Mutating a helical minibinder against SdhE

The target is SdhE, an FAD assembly factor from Gammaproteobacteria. The site combines helical surface with neighboring loops, and presents exposed tryptophans among arginines and aspartates.

Target sequence: MREMREMREQREDDRQYDRVLWRSRRGMLELDLVLVDFARARYALLPCVEQAAYRGLLDQDDWTVWDWLQRRATPPAAYAAIVESIVAFVADGVHQRRE

Starting binder, 90 residues: SLSFADEIIRLRDEYRSEAQKELLKKGGLTEEELKKYLELFKEAVLKVYRENKEKEGWKNYSEEEAREMIAIEQRQFTKYFNRLMERLAQ

In silico complex, binder last:
């Protein structure tokens, strides 16, 4: 019984991850280069509260998210930490801006 | 072969591109015009889903799940254009 519940919870986590990857593909080149790579590299390793913040970030419009990532606007407190995590990921150079 | 998610994204980008061209040509979109693009997108996705639902990998998506994914994309599409029009009005 516990093993079956744990398997279902793992399958649910895999489905959540797949949806996060789909939701990270925004159709804005600059966002896609950042968000897709971040989601692949970091999402599964984030604490649950930061995973929820990322999913909430994906509910925001593309222009708002881009303004936060470019520091043209201050994100709400709920998103401040996840935005800093994404900016740090880009600054670490693991994301390639070119092809 | 493309996944269902790949096809939703392709169709979203196609209809978004068409809507953006019209917005730039006319200097804006009305709510009625935007709604027409959203419905055309929805109809196109449902058509592709129904034509391909028996394919391996697509069998995992019920029509209910497909409609949920469409609704999510419609909300994002709407937010994209509302924000774009706000920025252009500045």
């Amino acid at each position: 019984m516990r093993e079956m519940r744990e398997m279902r919870e793992q399958r649910e986590d895999d489905r959540q991850y797949d949806r996060v990857l789909w939701r990270s593909r925004r159709g804005m080149l600059e966002l896609d280069l950042v968000l897709v790579d971040f989601a692949r590299a970091r999402y599964a390793l984030l604490p649950c509260v930061e995973q929820a913040a990322y999913r909430g970030l994906l509910d925001q419009d593309d222009w708002t998210v881009w303004d936060w990532l470019q520091r043209r606007a201050t994100p709400p407190a709920a998103y401040a930490a996840i935005v800093e995590s994404i900016v740090a990921f880009v600054a670490d150079g693991v994301h390639q801006r070119r092809e | 072969s493309l996944s269902f998610a790949d096809e939703i994204i392709r169709l979203r980008d196609e209809y978004r591109s068409e809507a953006q061209k019209e917005l730039l040509k006319k200097g804006g979109l009305t709510e009625e015009e935007l709604k027409k693009y959203l419905e055309l997108f929805k109809e196109a996705v449902l058509k592709v889903y129904r034509e391909n639902k028996e394919k391996e990998g697509w069998k995992n998506y019920s029509e209910e799940e497909a409609r949920e994914m469409i609704a999510i994309e419609q909300r994002q599409f709407t937010k994209y254009f509302n924000r774009l029009m706000e920025r252009l009005a500045q």

Every structure here is computed, and every verdict on binding comes from those models rather than from measurement.

The binder starts with helix 1 against target Trp22 and the Arg25–Arg26 loop. Helix 3 runs from target Arg15 and Arg19, past Trp22, to the acidic stretch around Trp63. Mutations are always in the binder, and each round is compared with the reference, the best design up to that point.

Round 1. Ile9Val/Gln20Lys leaves us with a stronger predicted binder. On helix 1, Ile9 lies against target Trp22 and Arg25, while the shorter valine keeps only Arg25. Position 20 makes no lasting contact as either residue. The trimmed side chain may fit more easily, but the two mutations cannot be separated. Both enter the reference.

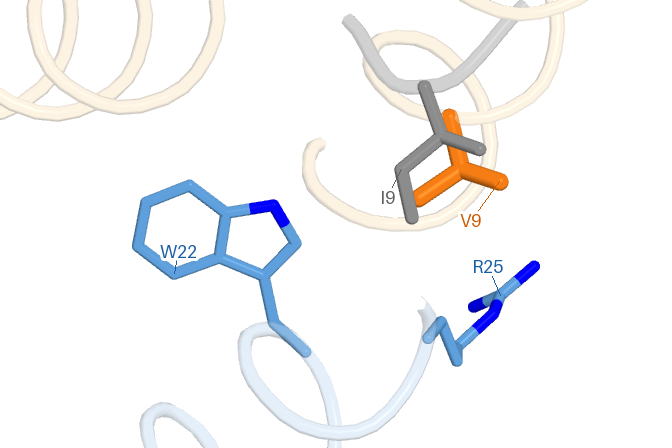
Ile9Val beside target Trp22 and Arg25, with the old side chain gray, the new one orange and target residues blue. Only one of the repeated predictions is pictured each time, with dashes for its possible hydrogen bonds; some don't hold up in repeat predictions, and the text doesn't count them.

Round 2. In the Val9Leu variant, predicted recognition of the target is poorer. Leucine reaches target Trp22 again while keeping Arg25, so an extra contact is not necessarily a gain. Both larger residues tried here touch that ring, and the space may simply suit a compact side chain. Valine stays.

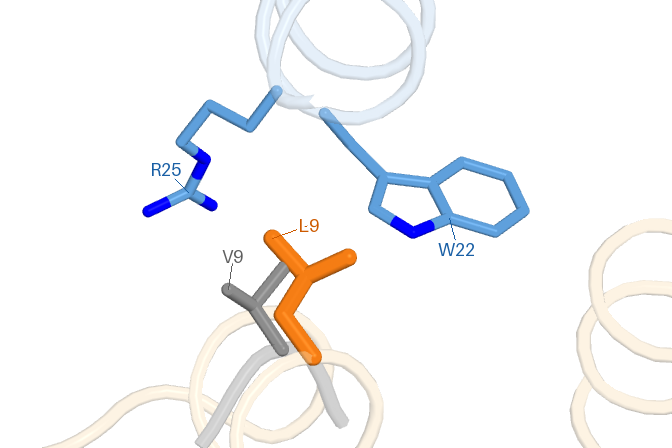
Val9Leu with target Trp22 and Arg25.

Round 3. With Ala5Ile, the binder outperforms the reference in the prediction. Both residues, near the start of helix 1, rest against target Trp22, but isoleucine offers the indole more nonpolar surface. That probably outweighs the loss of a salt bridge elsewhere, between binder Arg83 and target Asp61. Ile5 is carried forward.

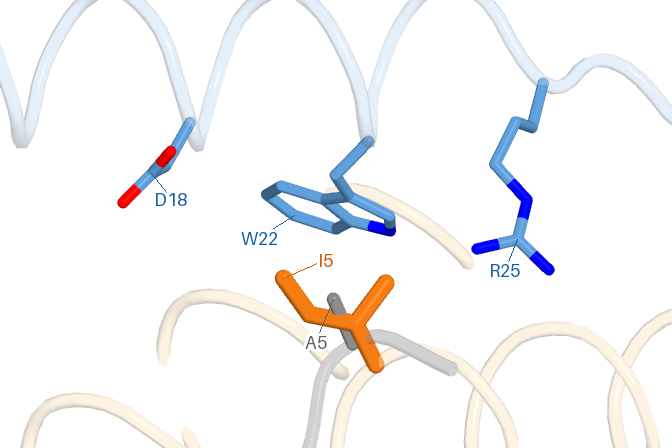
Ala5Ile with target Asp18, Trp22 and Arg25.

Round 4. Ile8Val/Glu65Tyr makes for a much weaker predicted binder, with no reliable placement on the target. In the reference, Ile8 only grazes target Trp22, and Glu65 on helix 3 forms a salt bridge with target Arg15. Tyrosine gives up that charge and adds bulk, but the valine may share the blame. Neither is kept.

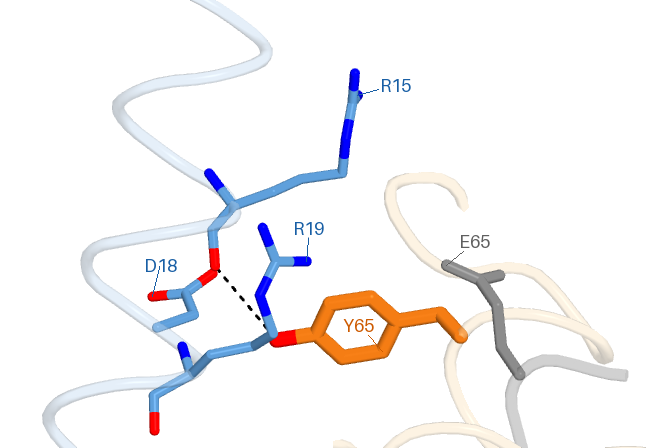
Glu65Tyr with target Arg15, Asp18 and Arg19.

Round 5. In the Gln76Lys variant, predicted recognition is far poorer, and the complex no longer models with confidence. Gln76, on helix 3, hydrogen-bonds to the backbone of target Gln60. Lysine can donate a hydrogen bond too, but it brings a positive charge close to target Arg23 and Arg26, a plausible source of trouble. Glutamine remains.

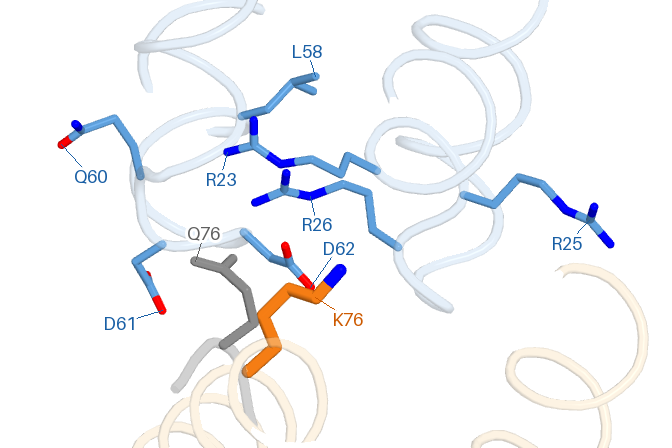
Gln76Lys amid target Arg23, Arg25, Arg26, Leu58, Gln60, Asp61 and Asp62.

Round 6. Asp6Ser/Arg16Tyr falls far short of the reference in predicted binding and yields no trustworthy pose. On helix 1, Asp6 pairs with target Arg25, while Arg16 pairs with target Asp62 and hydrogen-bonds to the Arg26 backbone. The replacements remove both charges at once, so we cannot tell which matters more. The pair is dropped.

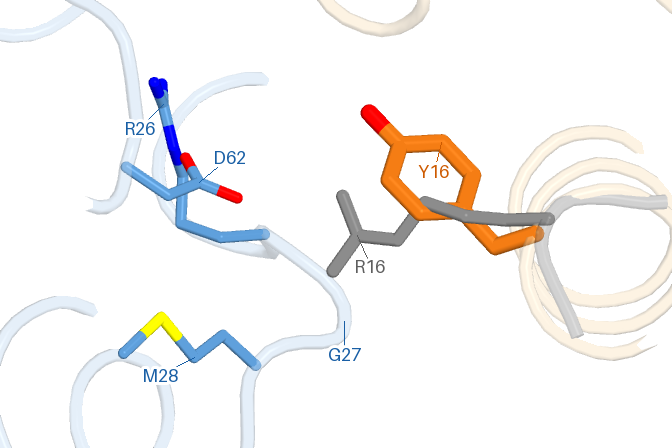
Arg16Tyr, with the variant laid onto the earlier design's pose, beside target Arg26, Gly27, Met28 and Asp62.

Round 7. Ile5Pro gives a weaker predicted binder. Proline still touches target Trp22, but binder Gln76 loses its hydrogen bond to the target Gln60 backbone. With less reach than isoleucine and a constrained backbone, proline may seat the helix a little differently. Ile5 is retained.

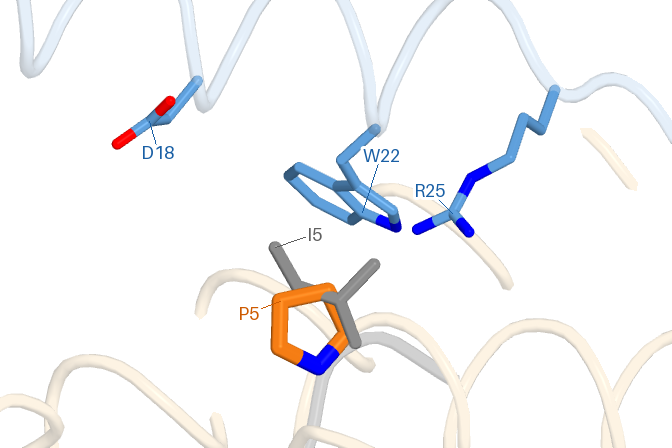
Ile5Pro with target Asp18, Trp22 and Arg25.

Round 8. For Gln76Asn/Arg83Val, modelled recognition is much poorer. Asparagine, one methylene shorter, loses the bond to target Gln60 and finds no steady partner. Further along helix 3, valine keeps Arg83's contact with target Trp63 but not with Asp61, and binder Tyr80 comes away from target Asp62. Both positions seem to need reach, though their shares are unknown. The reference stands.

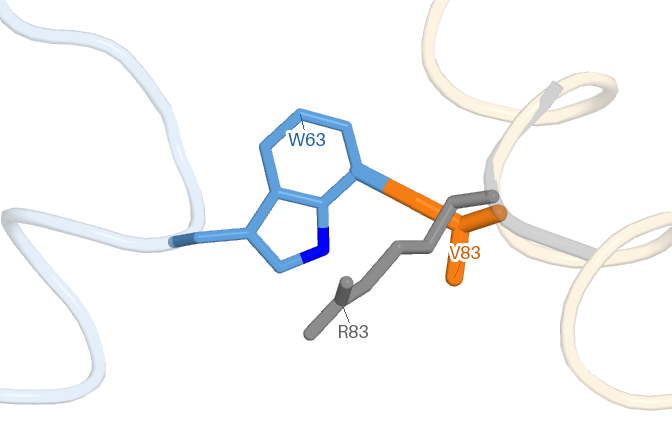
Arg83Val beside target Trp63, with the old binder laid onto the new pose.

Round 9. Val9Glu/Met69Lys is predicted to do far worse than the reference, and its docking is uncertain. Val9 sits against target Arg25, and Met69 on helix 3 against target Trp22. Glutamate might look like a partner for the arginine, but the pair puts charges into two nonpolar contacts, where shedding water is probably costly. Both are discarded.

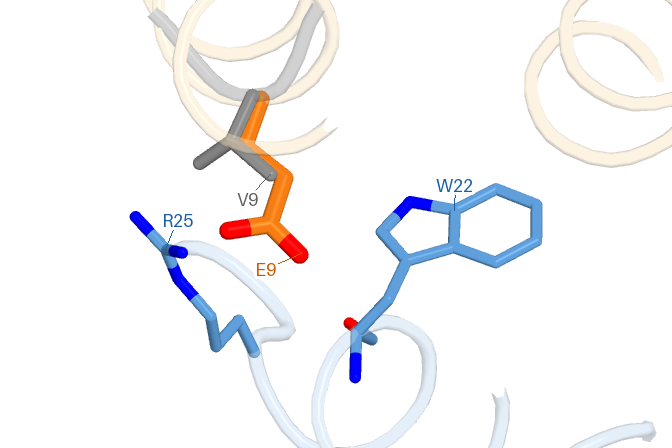
Val9Glu, with the variant laid onto the earlier design's pose, near target Trp22 and Arg25.

Round 10. Glu73Tyr/Tyr80Val leaves the binder much weaker by prediction, without a dependable pose. Both positions are on helix 3. Glu73 lies against target Trp22 and hydrogen-bonds to it, while Tyr80 covers target Asp62 and Trp63, with a backbone hydrogen bond to the latter. The pair disturbs the contacts at both tryptophans, and either change could be responsible. Neither is adopted.

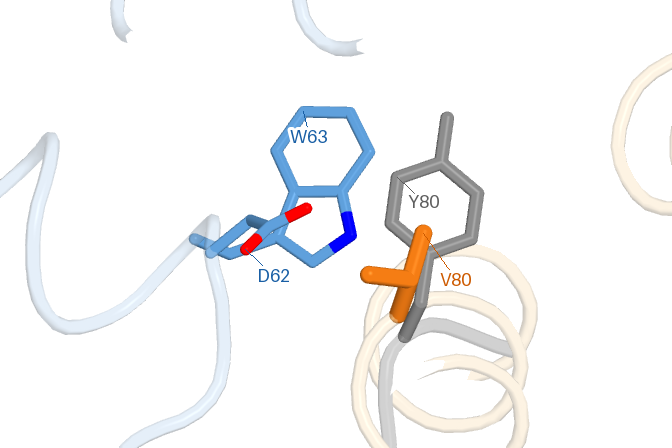
Tyr80Val, with the variant laid onto the earlier design's pose, near target Asp62 and Trp63.

Round 11. In the Arg16Lys/Lys79Leu variant, predicted recognition is better. Lys16 preserves arginine's links to target Asp62 and the Arg26 backbone, and also settles against Gly27, bonding to its backbone. Leu79, on helix 3, gives up a hydrogen bond to the target Asp59 backbone but stays against Asp61. Binder Tyr80 now reaches target Met28, and binder Arg83 regains its salt bridge with Asp61. The slimmer cation may fit the loop more closely, although neither mutation is isolated. This becomes the reference.

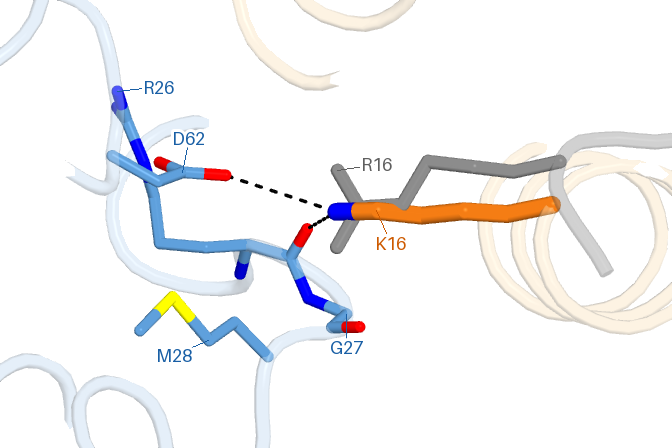
Arg16Lys with target Arg26, Gly27, Met28 and Asp62.

Round 12. Leu84Gly performs about like the reference in the models. Leu84, late in helix 3, leans on target Trp63, which glycine hardly reaches. Binder Tyr80, Arg83 and Arg87 also surround that ring, perhaps making the leucine dispensable. With nothing gained, Leu84 stays.

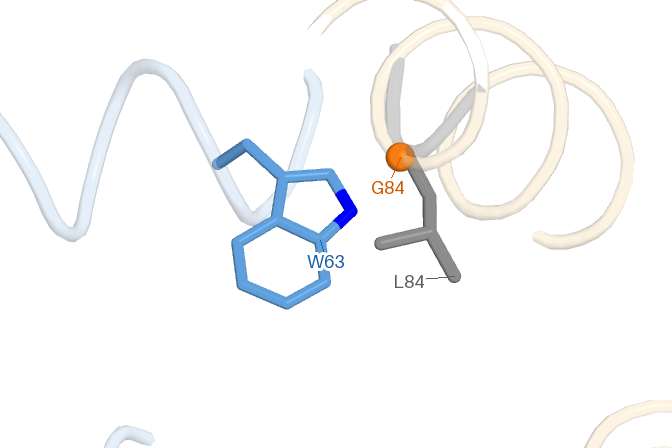
Leu84Gly beside target Trp63.

Round 13. Ile8Arg/Glu73Ala produces a far weaker predicted binder that cannot be placed confidently. Alanine cannot make Glu73's hydrogen bond to target Trp22, and arginine replaces a marginal contact with that ring by a positive charge near an already basic surface. Both variants lacking Glu73 fare badly, but each carries a second mutation. The reference is unchanged.

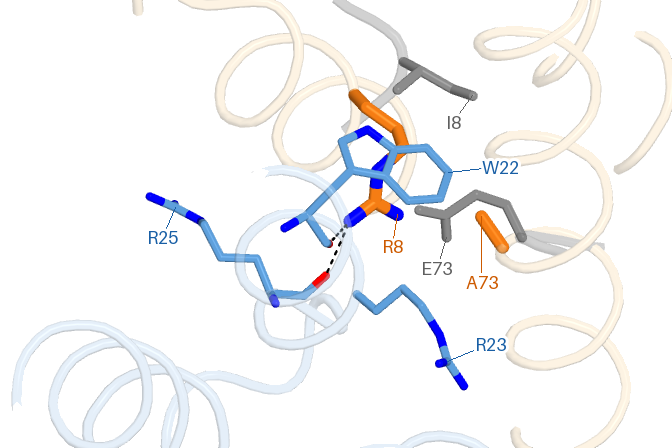
Ile8Arg/Glu73Ala with target Trp22, Arg23 and Arg25.

Round 14. In the Glu68Asp variant, predicted recognition is essentially intact. Glu68 on helix 3 forms a salt bridge with target Arg19, whereas the shorter aspartate holds no steady contact. That ion pair apparently adds little, as is common when water competes for both partners. Glu68 is left in place.

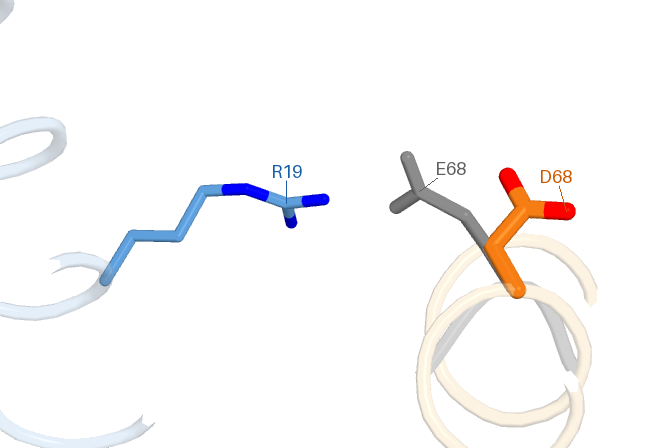
Glu68Asp beside target Arg19.

Round 15. Met69Val roughly matches the reference in predicted binding. Valine still meets target Trp22, so a smaller nonpolar residue seems sufficient. Binder Glu65 loses its salt bridge with target Arg15 at no evident cost, which cautions against blaming that bridge alone for round 4. Met69 remains.

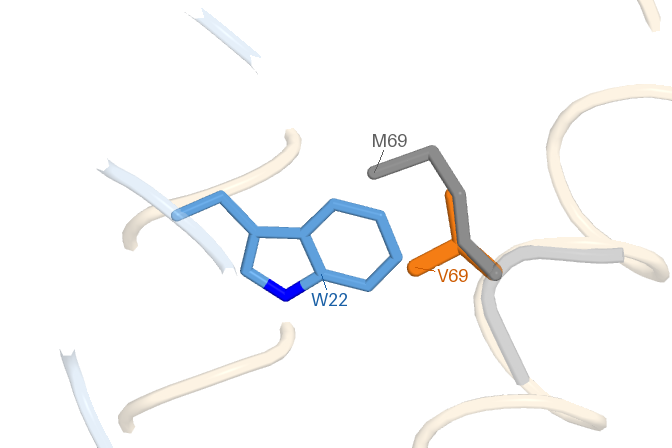
Met69Val beside target Trp22.

Round 16. Tyr80Gln leaves a much weaker binder in the prediction. The tyrosine fits against target Met28, Asp62 and Trp63, while glutamine only brushes the last two. Binder Lys16 also loses its hold on target Gly27 and Asp62. This single mutation suggests that the ring both fills the site and supports the neighboring polar network. Tyr80 is kept.

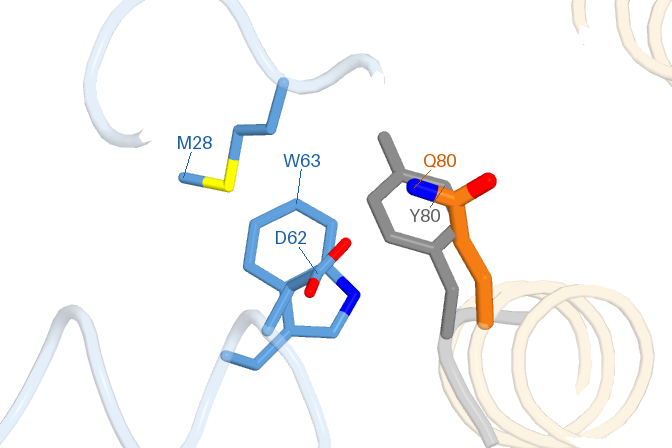
Tyr80Gln with target Met28, Asp62 and Trp63.

Round 17. With Asp6Glu/Gln76Tyr, predicted recognition is far poorer. Glu6 keeps the charge but loses the salt bridge, scarcely touching target Arg25. In this reference Gln76 hydrogen-bonds to target Arg26; tyrosine instead lies against target Arg23 and Asp59 and bonds to the Asp59 backbone. Binder Tyr80 again loses target Asp62. The new contacts do not compensate, and the geometry at either position may be at fault. Both mutations are set aside.

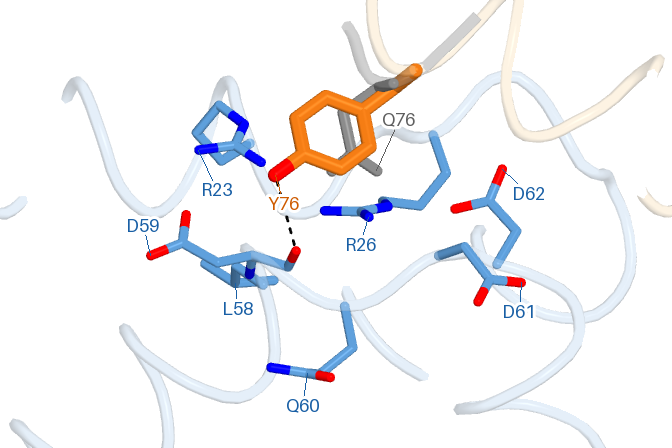
Gln76Tyr amid target Arg23, Arg26, Leu58, Asp59, Gln60, Asp61 and Asp62.

Round 18. Asp13His underperforms the reference in the models. Asp13 on helix 1 only skims target Gly27, and histidine makes no stable contact, yet binder Lys16 no longer nestles against Gly27. One helical turn away, the aspartate may help position that lysine. Asp13 stays.

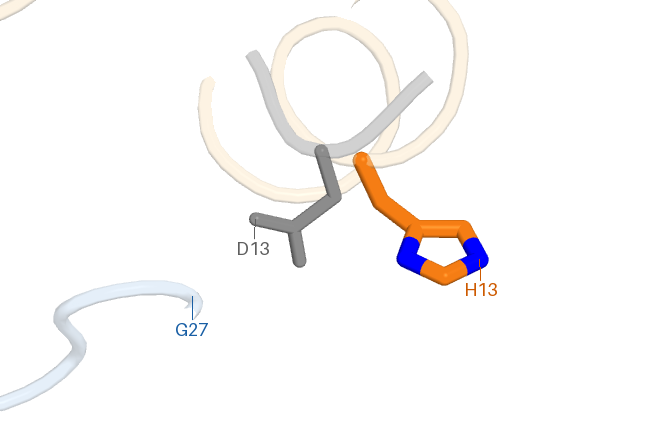
Asp13His near target Gly27.

Round 19. Leu79Arg leaves a binder predicted to be about equally good. Arginine keeps the contact with target Asp61, adds a salt bridge to it and hydrogen-bonds to the Asp59 backbone. Binder Gln76 also gains a bond to the target Leu58 backbone. These contacts do not explain the unchanged outcome, unless desolvation offsets them. Leu79 is retained.

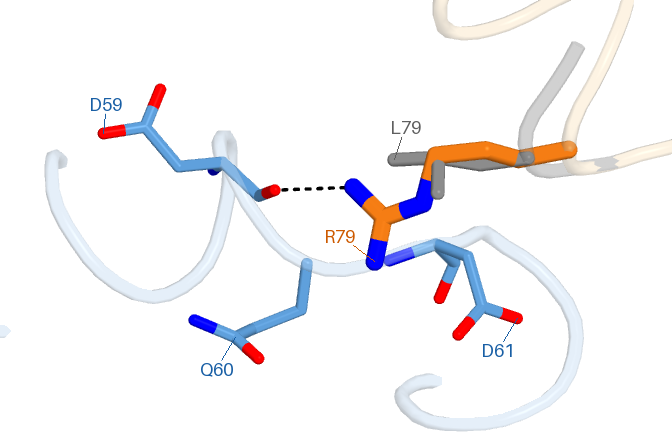
Leu79Arg with target Asp59, Gln60 and Asp61.

The best design is the round 11 reference, carrying Ala5Ile/Ile9Val/Arg16Lys/Gln20Lys/Lys79Leu. Its interface is modelled confidently, and it is predicted to bind far better than the start.

Final binder: SLSFIDEIVRLRDEYKSEAKKELLKKGGLTEEELKKYLELFKEAVLKVYRENKEKEGWKNYSEEEAREMIAIEQRQFTLYFNRLMERLAQ

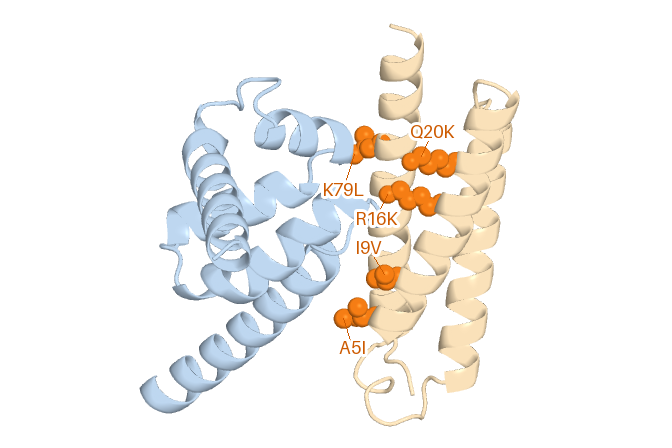
The final complex, with the target pale blue, the binder pale orange and side chains that differ from the start as orange spheres.

The predictions favor a binder that covers both target tryptophans and makes well-fitted polar contacts with the loops between them. Around target Trp22 and Arg25, that means a substantial aliphatic residue at binder position 5, a compact one at 9 and a nonpolar one at 69. At target Trp63, the clearest preference is for the ring of binder Tyr80. The polar contacts are best served by a cation at 16, with Asp13 beside it, and by neutral, long-reaching Gln76. Binder Asp6, Glu73 and Arg83 also look worth keeping, though each was changed only in pairs.

The models are more forgiving at binder positions 68, 79 and 84, and of losing the salt bridge to target Arg15. They disfavor proline at 5, leucine at 9, lysine at 76 and smaller residues at 80, and probably also charges placed in the nonpolar contacts around target Trp22.